# Swap by swap: a minibinder for phosphoribosylaminoimidazolesuccinocarboxamide synthase

The target is phosphoribosylaminoimidazolesuccinocarboxamide synthase from Gammaproteobacteria.

Target sequence: TEVLVKKLKTIPVECVVRNYAAGSLCRRLGVEEGKELTPPTFELFFKDDALGDPMVNESQAIALGWATAEQLAKMKELTYQVNDVLKALFEAGNMLLVDF

Starting binder: NPFAGRRRYRIRLEAFDKDRGELHRADLTVFIPADMSDEDVIEFLRELVDVLVEAIAALDRAVRGARFDGAEIYVNDDGSVRLTGSFEPDDDD

This is the structural model for those sequences.
């Protein structure tokens, strides 16, 4: 049986965790590819195709009403916890998790 | 260079949003030993699939009309991970 759900307000922010410098981070900051990032970086992007999903910081997301500070803290904690586990699992297979 | 001797893989996690008829993606960038065959890579990923599927299911529930603010991660003693999400449906009609 199908469940019909009203559209709800979603958080229009995407987060990325990086363990190693690669891709756009290297181009943006002039960092050599392969540099290990300690601690891993946590980046936020505003999900808006017309703007090209620009990078934003936590205070901007809060001030513009996209998320509360508590929501971002939970997202950050969850994302770092997942990153720690996945990084360890990939390393057990002799693989490097660069970002997700 | 920690990337030496490795090939780059993009692993795409997809959760289908039935409300919108859209796939939602999370992309992982992983460097994998160059001498590892594609079949070996797939077999290793199968061992991670349960963790990844639980993560997708939790995110799928969060995306399908609830605010993303209730996801939980459980890490078992053997290193396995279980992701669960909780949903707060919008009560407004």
């Amino acid at each position: 049986t199908e469940v019909l759900v009203k559209k709800l307000k979603t958080i229009p922010v995407e987060c990325v965790v990086r363990n190693y410098a690669a891709g756009s981070l290297c181009r943006r900051l002039g960092v050599e590819e392969g540099k290990e990032l300690t601690p891993p970086t946590f980046e936020l992007f505003f999900k808006d195709d017309a703007l090209g999903d620009p990078m934003v910081n936590e205070s901007q997301a809060i001030a513009l009403g996209w998320a509360t500070a508590e929501q971002l803290a939970k997202m950050k904690e969850l994302t770092y916890q997942v990153n720690d586990v996945l990084k360890a699992l990939f390393e057990a297979g002799n693989m490097l998790l660069v970002d997700f | 260079n920690p990337f030496a001797g490795r090939r780059r893989y993009r692993i795409r996690l997809e959760a289908f949003d039935k409300d919108r008829g859209e796939l939602h993606r999370a992309d992982l960038t992983v460097f994998i030993p160059a001498d590892m065959s594609d079949e070996d890579v797939i077999e290793f990923l199968r061992e991670l699939v349960d963790v990844l599927v639980e993560a997708i299911a939790a995110l799928d529930r969060a995306v399908r009309g609830a605010r993303f603010d209730g996801a939980e991660i459980y890490v078992n003693d053997d290193g396995s991970v279980r992701l669960t999400g909780s949903f707060e449906p919008d009560d407004d009609d």

Every structure and outcome here is computed, and none comes from a measurement.

## Step 1

The starting binder, the first parent sequence, cannot be placed reliably on the target, so its residues have no known partners. What happens with P2Y in a loop, plus L28K and P33A in strand 2?

The variant is less likely to bind, by the model, and is dropped. It too lacks a dependable position, so no contact explains the decline.

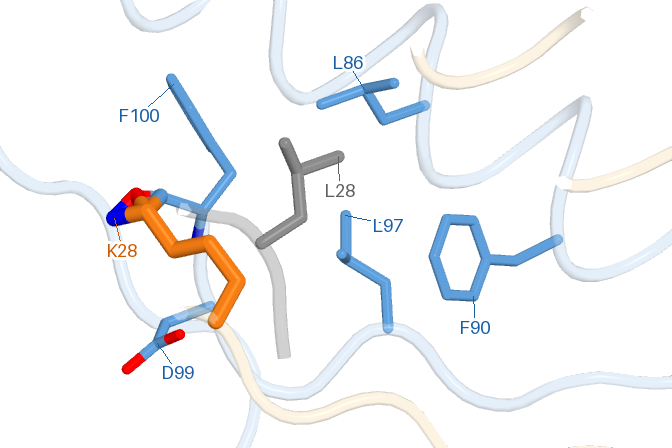
L28K is shown near target L86, F90 and F100, with the old side chain gray, the new one orange and target residues blue. In every panel, a dashed line is a polar contact in that particular model; the text counts only contacts that most of the models share.

## Step 2

Binder R6 in strand 1, V30 in strand 2 and F44 in helix 1 likewise have no defined contacts. What do the aromatic swaps R6Y, V30F and F44Y do?

Together they are predicted to be neutral, and the parent sequence stays. The binder still finds no settled place on the target.

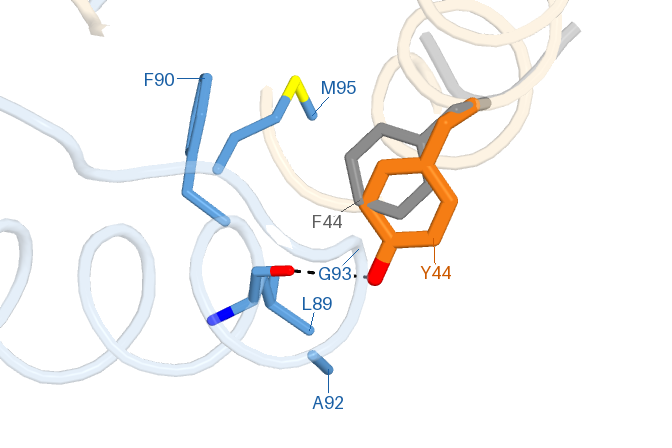
F44Y is shown with target L89, F90, G93 and M95.

## Step 3

L52A shortens a helix 1 leucine that has no assigned partner. Does it matter?

The variant is about as likely to bind, by the model, and is not kept. Without a defined interface, this says little about the leucine's worth.

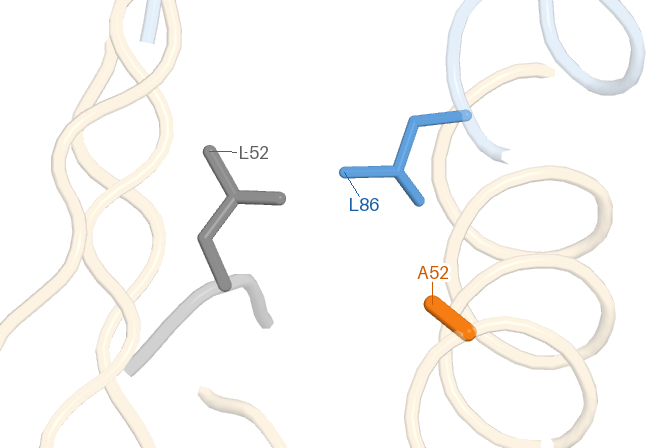
L52A is shown near target L86, with the old binder overlaid on the new pose.

## Step 4

D92E lengthens an acidic loop residue near the binder's C terminus, again with no known contacts. What follows?

The swap is predicted to be neutral and is left behind. E92 keeps the charge and makes no lasting contact with the target.

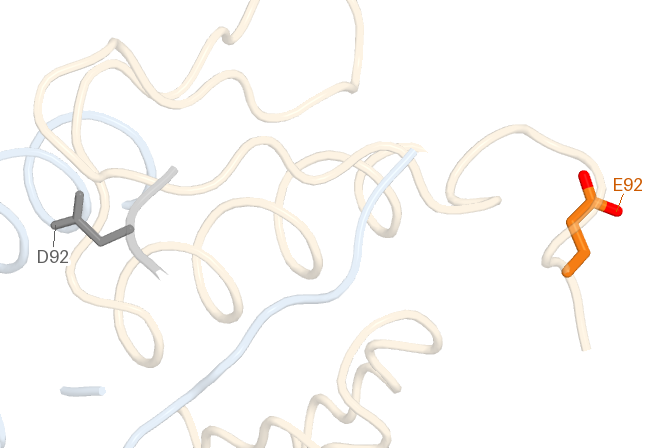
D92E is shown with the old binder overlaid on the new pose and no target residue near enough to draw.

## Step 5

R6Y in strand 1 now comes with the loop swaps P89S and D93E, all at binder positions without established partners. How does this set fare?

It gives a poorer predicted binder, so the starting design remains the parent sequence. The placement is too uncertain to suggest why.

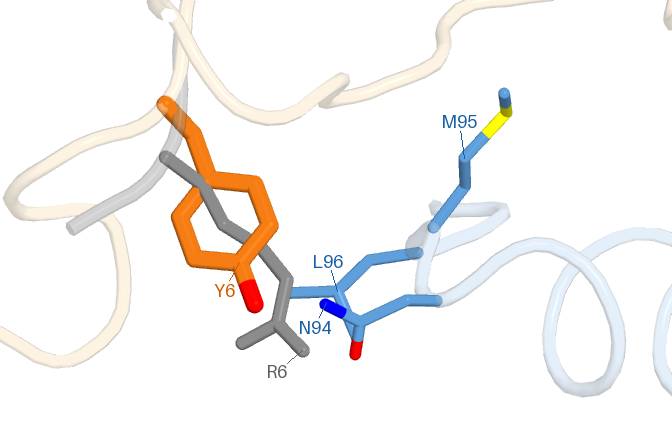
R6Y is shown with target N94, M95 and L96.

## Step 6

F31M replaces a rigid ring in strand 2, so far without defined contacts, with a flexible nonpolar chain. What is the effect?

The variant is more likely to bind, by the model, and becomes the parent sequence. M31 forms a backbone-to-backbone hydrogen bond with target L96 and rests against L96 and V98. Methionine probably adapts to these two side chains while letting the binder's strand pair with the target's.

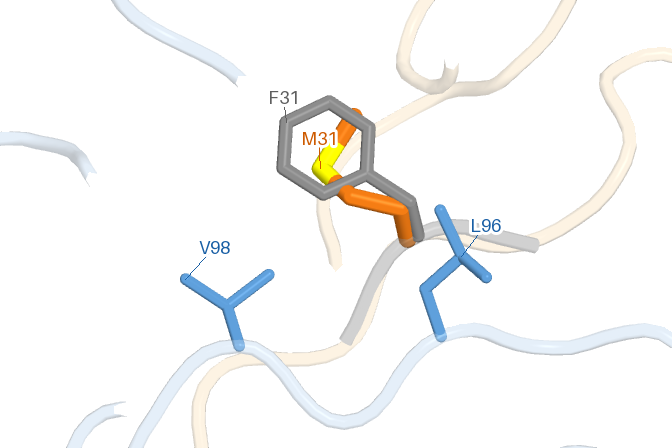
F31M is shown with target L96 and V98.

## Step 7

In strand 2, T29 pairs with the backbone of target V98 and D99, touches V98 and makes another hydrogen bond to D99. In helix 1, L48 lies against target L89 and F90. What do T29N and L48N do?

The result is a far better predicted binder, and both swaps are carried forward. N29 keeps the hydrogen bonds but loses the packing with V98, while N48 touches only L89. Binder F44 and L52 now reach target L89, and binder L28 trades target L97 for L86. The gain may come from better seating of these nonpolar neighbors, though neither swap can be credited alone.

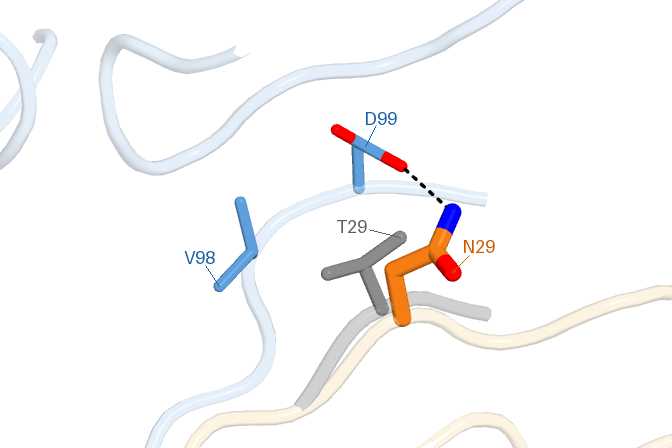
T29N is shown with target V98 and D99.

## Step 8

R25E reverses the charge of a strand 2 residue that has no persistent target contact. Does the prediction move?

The swap is predicted to be neutral, and the parent sequence stands. E25 also has no regular partner, which probably explains why either charge serves.

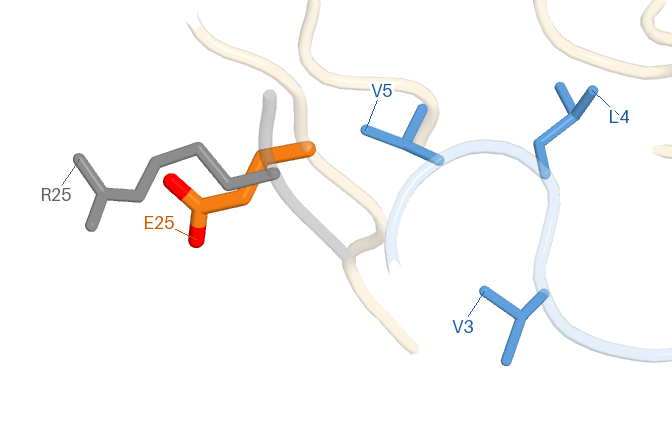
R25E is shown with target V3, L4 and V5.

## Step 9

Binder M31 touches target L96 and V98 and bonds to the L96 backbone. With N29 and N48 now present, what does the reversal M31F do?

The variant is predicted to bind more weakly, so methionine stays. F31 retains the backbone bond and the V98 contact but no longer packs against L96, and binder L28 moves from target L86 back to L97. The stiff ring seems to fit this strand less well.

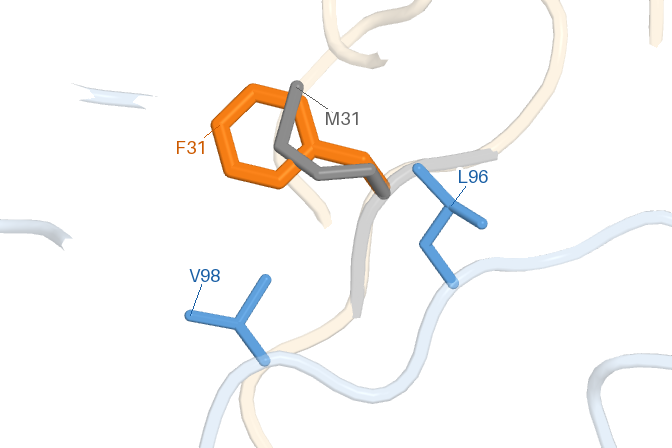
M31F is shown with target L96 and V98.

## Step 10

Along helix 1, A58 grazes target L78 and V82, L59 sits against target V82 and F100, and V63 has no stable contact. What comes of A58L, L59H and V63L?

The set is predicted to be beneficial and enters the parent sequence. The binder shifts, with L58 brushing V82, H59 keeping both of the old partners, and L63 reaching target E14 and C15. The longer reach at 63 is a plausible cause, but the swaps are not separated here.

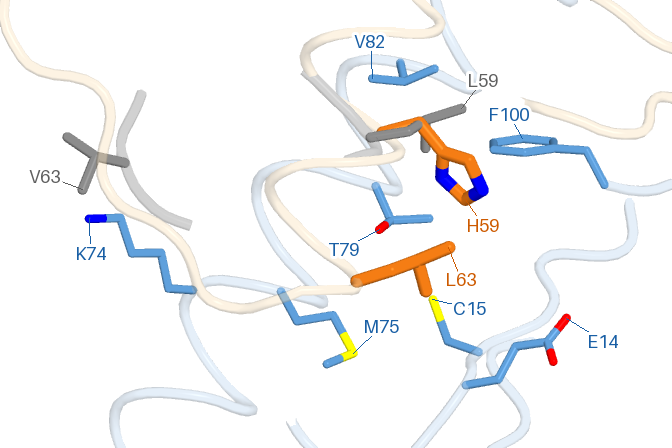
L59H and V63L are shown with target residues including E14, C15, V82 and F100.

## Step 11

Binder loop residue R20 has no regular partner, N29 hydrogen-bonds with target V98 and D99, and A62 in helix 1 rests on target L78. How do R20F, N29E and A62N fare?

This variant is a poorer predicted binder and is discarded. F20 finds no partner, and E29 keeps the backbone pairing and touches V98 but loses the extra bond to D99. N62 leaves L78 and only skims target K6 and K9. A negative charge beside D99 could be responsible, as could a polar amide in place of a small nonpolar contact.

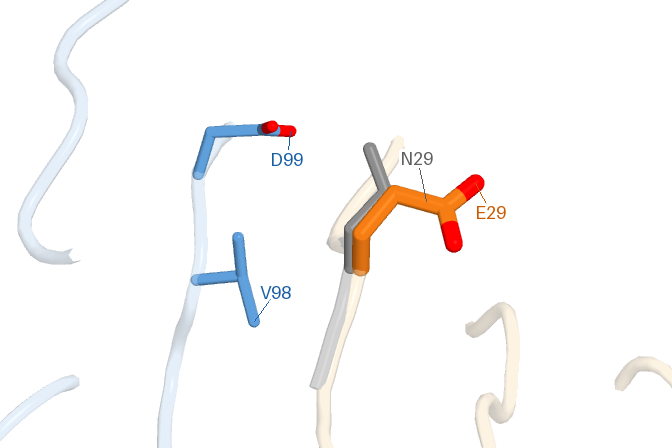
N29E is shown with target V98 and D99.

## Step 12

In helix 1, L52 contacts target L89 and F90, and L63 contacts target E14 and C15. The binder's loop residue G65 just reaches target K9. What do L52A, L63V and G65N bring?

They are predicted to be deleterious, and none is kept. All three new residues lack steady contact with the target. Shortening two leucines probably removes useful packing, though the share of each swap is unknown.

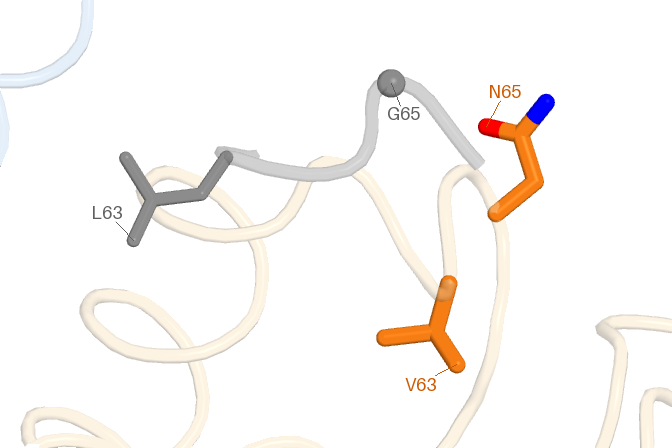
L63V and G65N are shown with the old binder overlaid on the new pose and no target residue near enough to draw.

## Step 13

L28 in strand 2 nestles among target L86, F90 and F100. Does moving its branch point with L28I matter?

Predicted binding is about the same, and the parent sequence keeps leucine. I28 touches the same residues, and binder V30 gains target L96. This nonpolar patch appears to accept either shape.

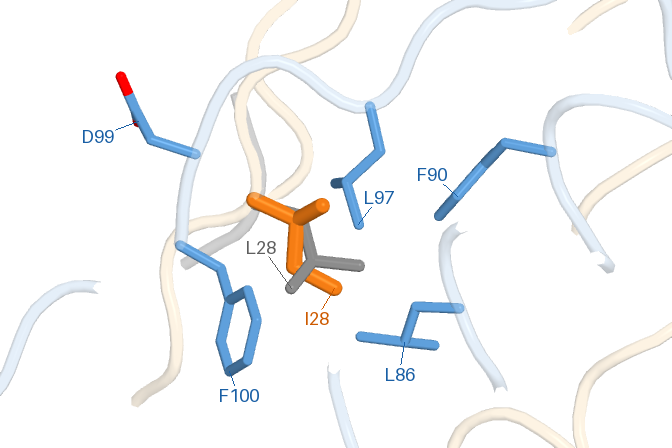
L28I is shown with target L86, F90 and F100.

## Step 14

F44 in helix 1 lies across target L89, F90, G93 and M95. What does adding a hydroxyl through F44Y do?

The swap is predicted to be neutral and is not adopted. Y44 hydrogen-bonds to the backbone of L89 and G93 and keeps its packing except with F90. The new bonds may only repay that loss and the cost of taking a hydroxyl out of water.

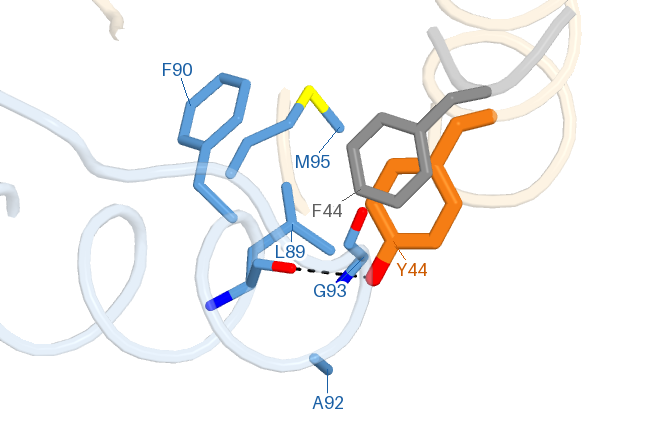
F44Y is shown with target L89, F90, G93 and M95.

## Step 15

The binder's first residue, N1, hydrogen-bonds to the backbone of target E33. In strand 2, V30 touches target F90 and L97, and P33 touches target N94. What follows from N1R, V30Y and P33Y?

The variant is far less likely to bind, by the model, and is rejected. R1 has no lasting contact, while Y30 adds target L86 and F100. Y33 now pairs with the backbone of target L96, and binder M31 with that of V98 and D99. Binder R6 loses its bonds to target N94, and binder R8 its salt bridge to target E33. The strand appears to have slipped by two residues, perhaps to accommodate the bulky rings, although no swap is tested alone.

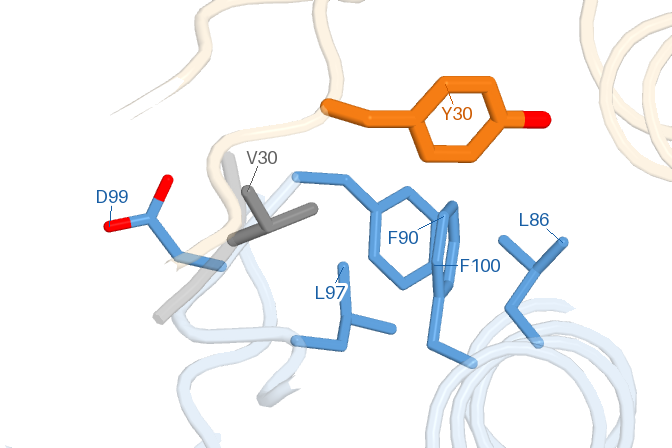
V30Y is shown with target L86, F90, L97 and F100, with the old binder overlaid on the new pose.

## Step 16

Binder loop residue P2 touches target Y20 and G34, while R10 in strand 1 and D60 in helix 1 have no consistent partners. What do P2A, R10P and D60A do?

The variant is predicted to bind more tightly and becomes the parent sequence. A2 keeps only Y20, and P10 and A60 remain without partners. Elsewhere, binder N29 gains packing with target V98, binder L58 reaches target Q81, and binder V30 trades target L97 for M95. The swapped residues' own contacts do not explain the gain, which may be indirect.

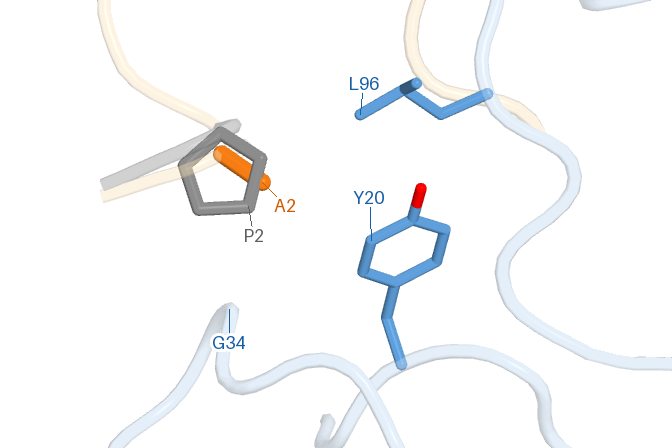
P2A is shown with target Y20, G34 and L96.

## Step 17

L52 in helix 1 now rests against target L89. What does L52A do on its own in this parent sequence?

It gives a far poorer predicted binder, so leucine stays. A52 only grazes target L86 and L89, and the binder shifts. Its H59 gains target T79, but its V30, V51 and L58 lose target M95, L89 and Q81, respectively. The leucine probably holds the helix in position. The same swap may have been neutral in step 3 because there was no settled interface to disturb.

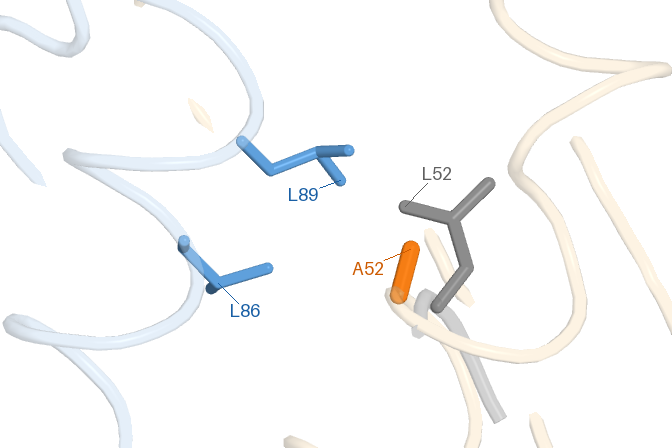
L52A is shown with target L86 and L89.

## Step 18

Near the end of helix 1, L63 at this point touches target M75. What is the effect of L63Y?

The swap is predicted to be beneficial and is carried forward. Y63 keeps M75, adds target E14 and C15, and hydrogen-bonds to the C15 backbone. The broad ring and its hydroxyl seem to outweigh the loss of a salt bridge between binder D90 and target K74.

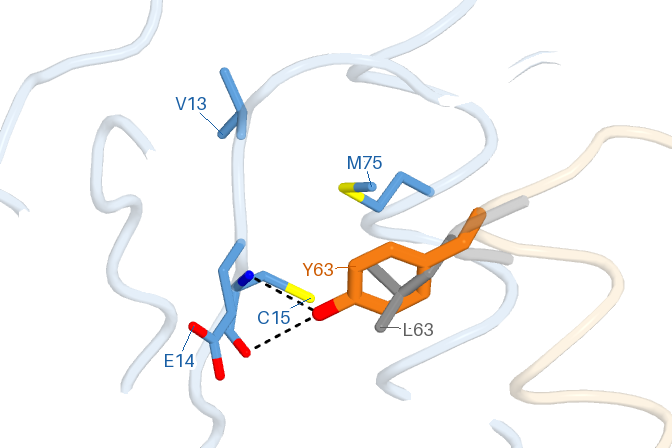
L63Y is shown with target V13, E14, C15 and M75.

## Step 19

Binder loop residue F3 touches target Y20, E33, G34, L96 and V98, and L58 in helix 1 touches target Q81 and V82. How do F3M and L58R fare?

The variant is about as likely to bind, by the model, and the parent sequence is retained. M3 gives up Y20 and L96, while R58 lies against target L78 and V82, presumably through its hydrocarbon stem. Both swaps may be tolerated, or their effects may cancel.

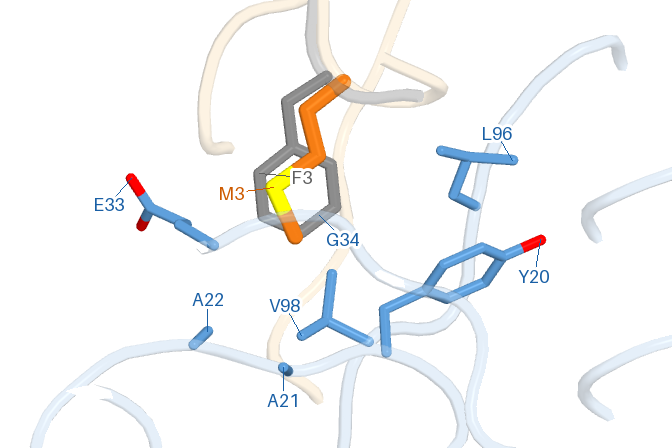
F3M is shown with target Y20, E33, G34, L96 and V98.

## What this target wants from a binder

The best design comes from step 18 and carries P2A, R10P, T29N, F31M, L48N, A58L, L59H, D60A and V63Y. It is a far better predicted binder than the start, with a confidently modelled interface.

Its sequence is: NAFAGRRRYPIRLEAFDKDRGELHRADLNVMIPADMSDEDVIEFLRENVDVLVEAIALHARAYRGARFDGAEIYVNDDGSVRLTGSFEPDDDD

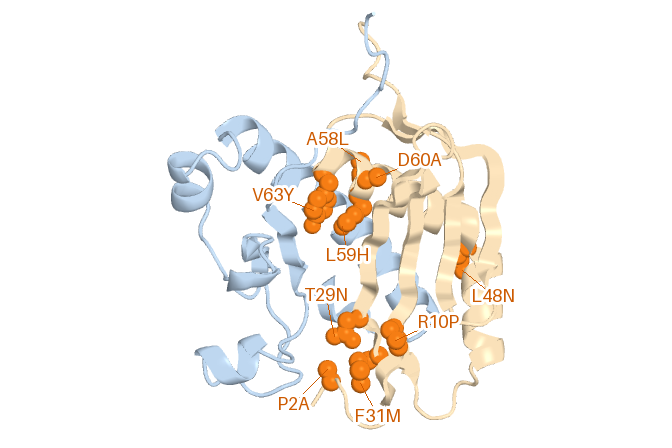
The final complex is shown with the target pale blue, the binder pale orange and side chains that differ from the start as orange spheres.

The predictions favor a binder strand that pairs with target L96, V98 and D99 through positions 29 and 31. Methionine suits 31 better than phenylalanine, and asparagine serves at 29, although its benefit is seen only together with N48. Binder F3 and R6 add contacts beside this pairing.

They also favor nonpolar cover for the target helix around L86, L89 and F90: leucine at binder position 52, leucine or isoleucine at 28, and phenylalanine or tyrosine at 44. Farther along the binder's helix, L58, H59 and A62 meet target V82, F100 and L78, and tyrosine is preferred at 63, where it both packs and reaches the backbone of target C15.

The clearest things to avoid are alanine at 52 and a return to phenylalanine at 31. Combined swaps warn, less certainly, against tyrosines at 30 and 33, an acid at 29 and a polar side chain at 62. Extra hydrogen bonds alone do not ensure better predicted binding, and the largest predicted losses come when an established interface is pushed out of position.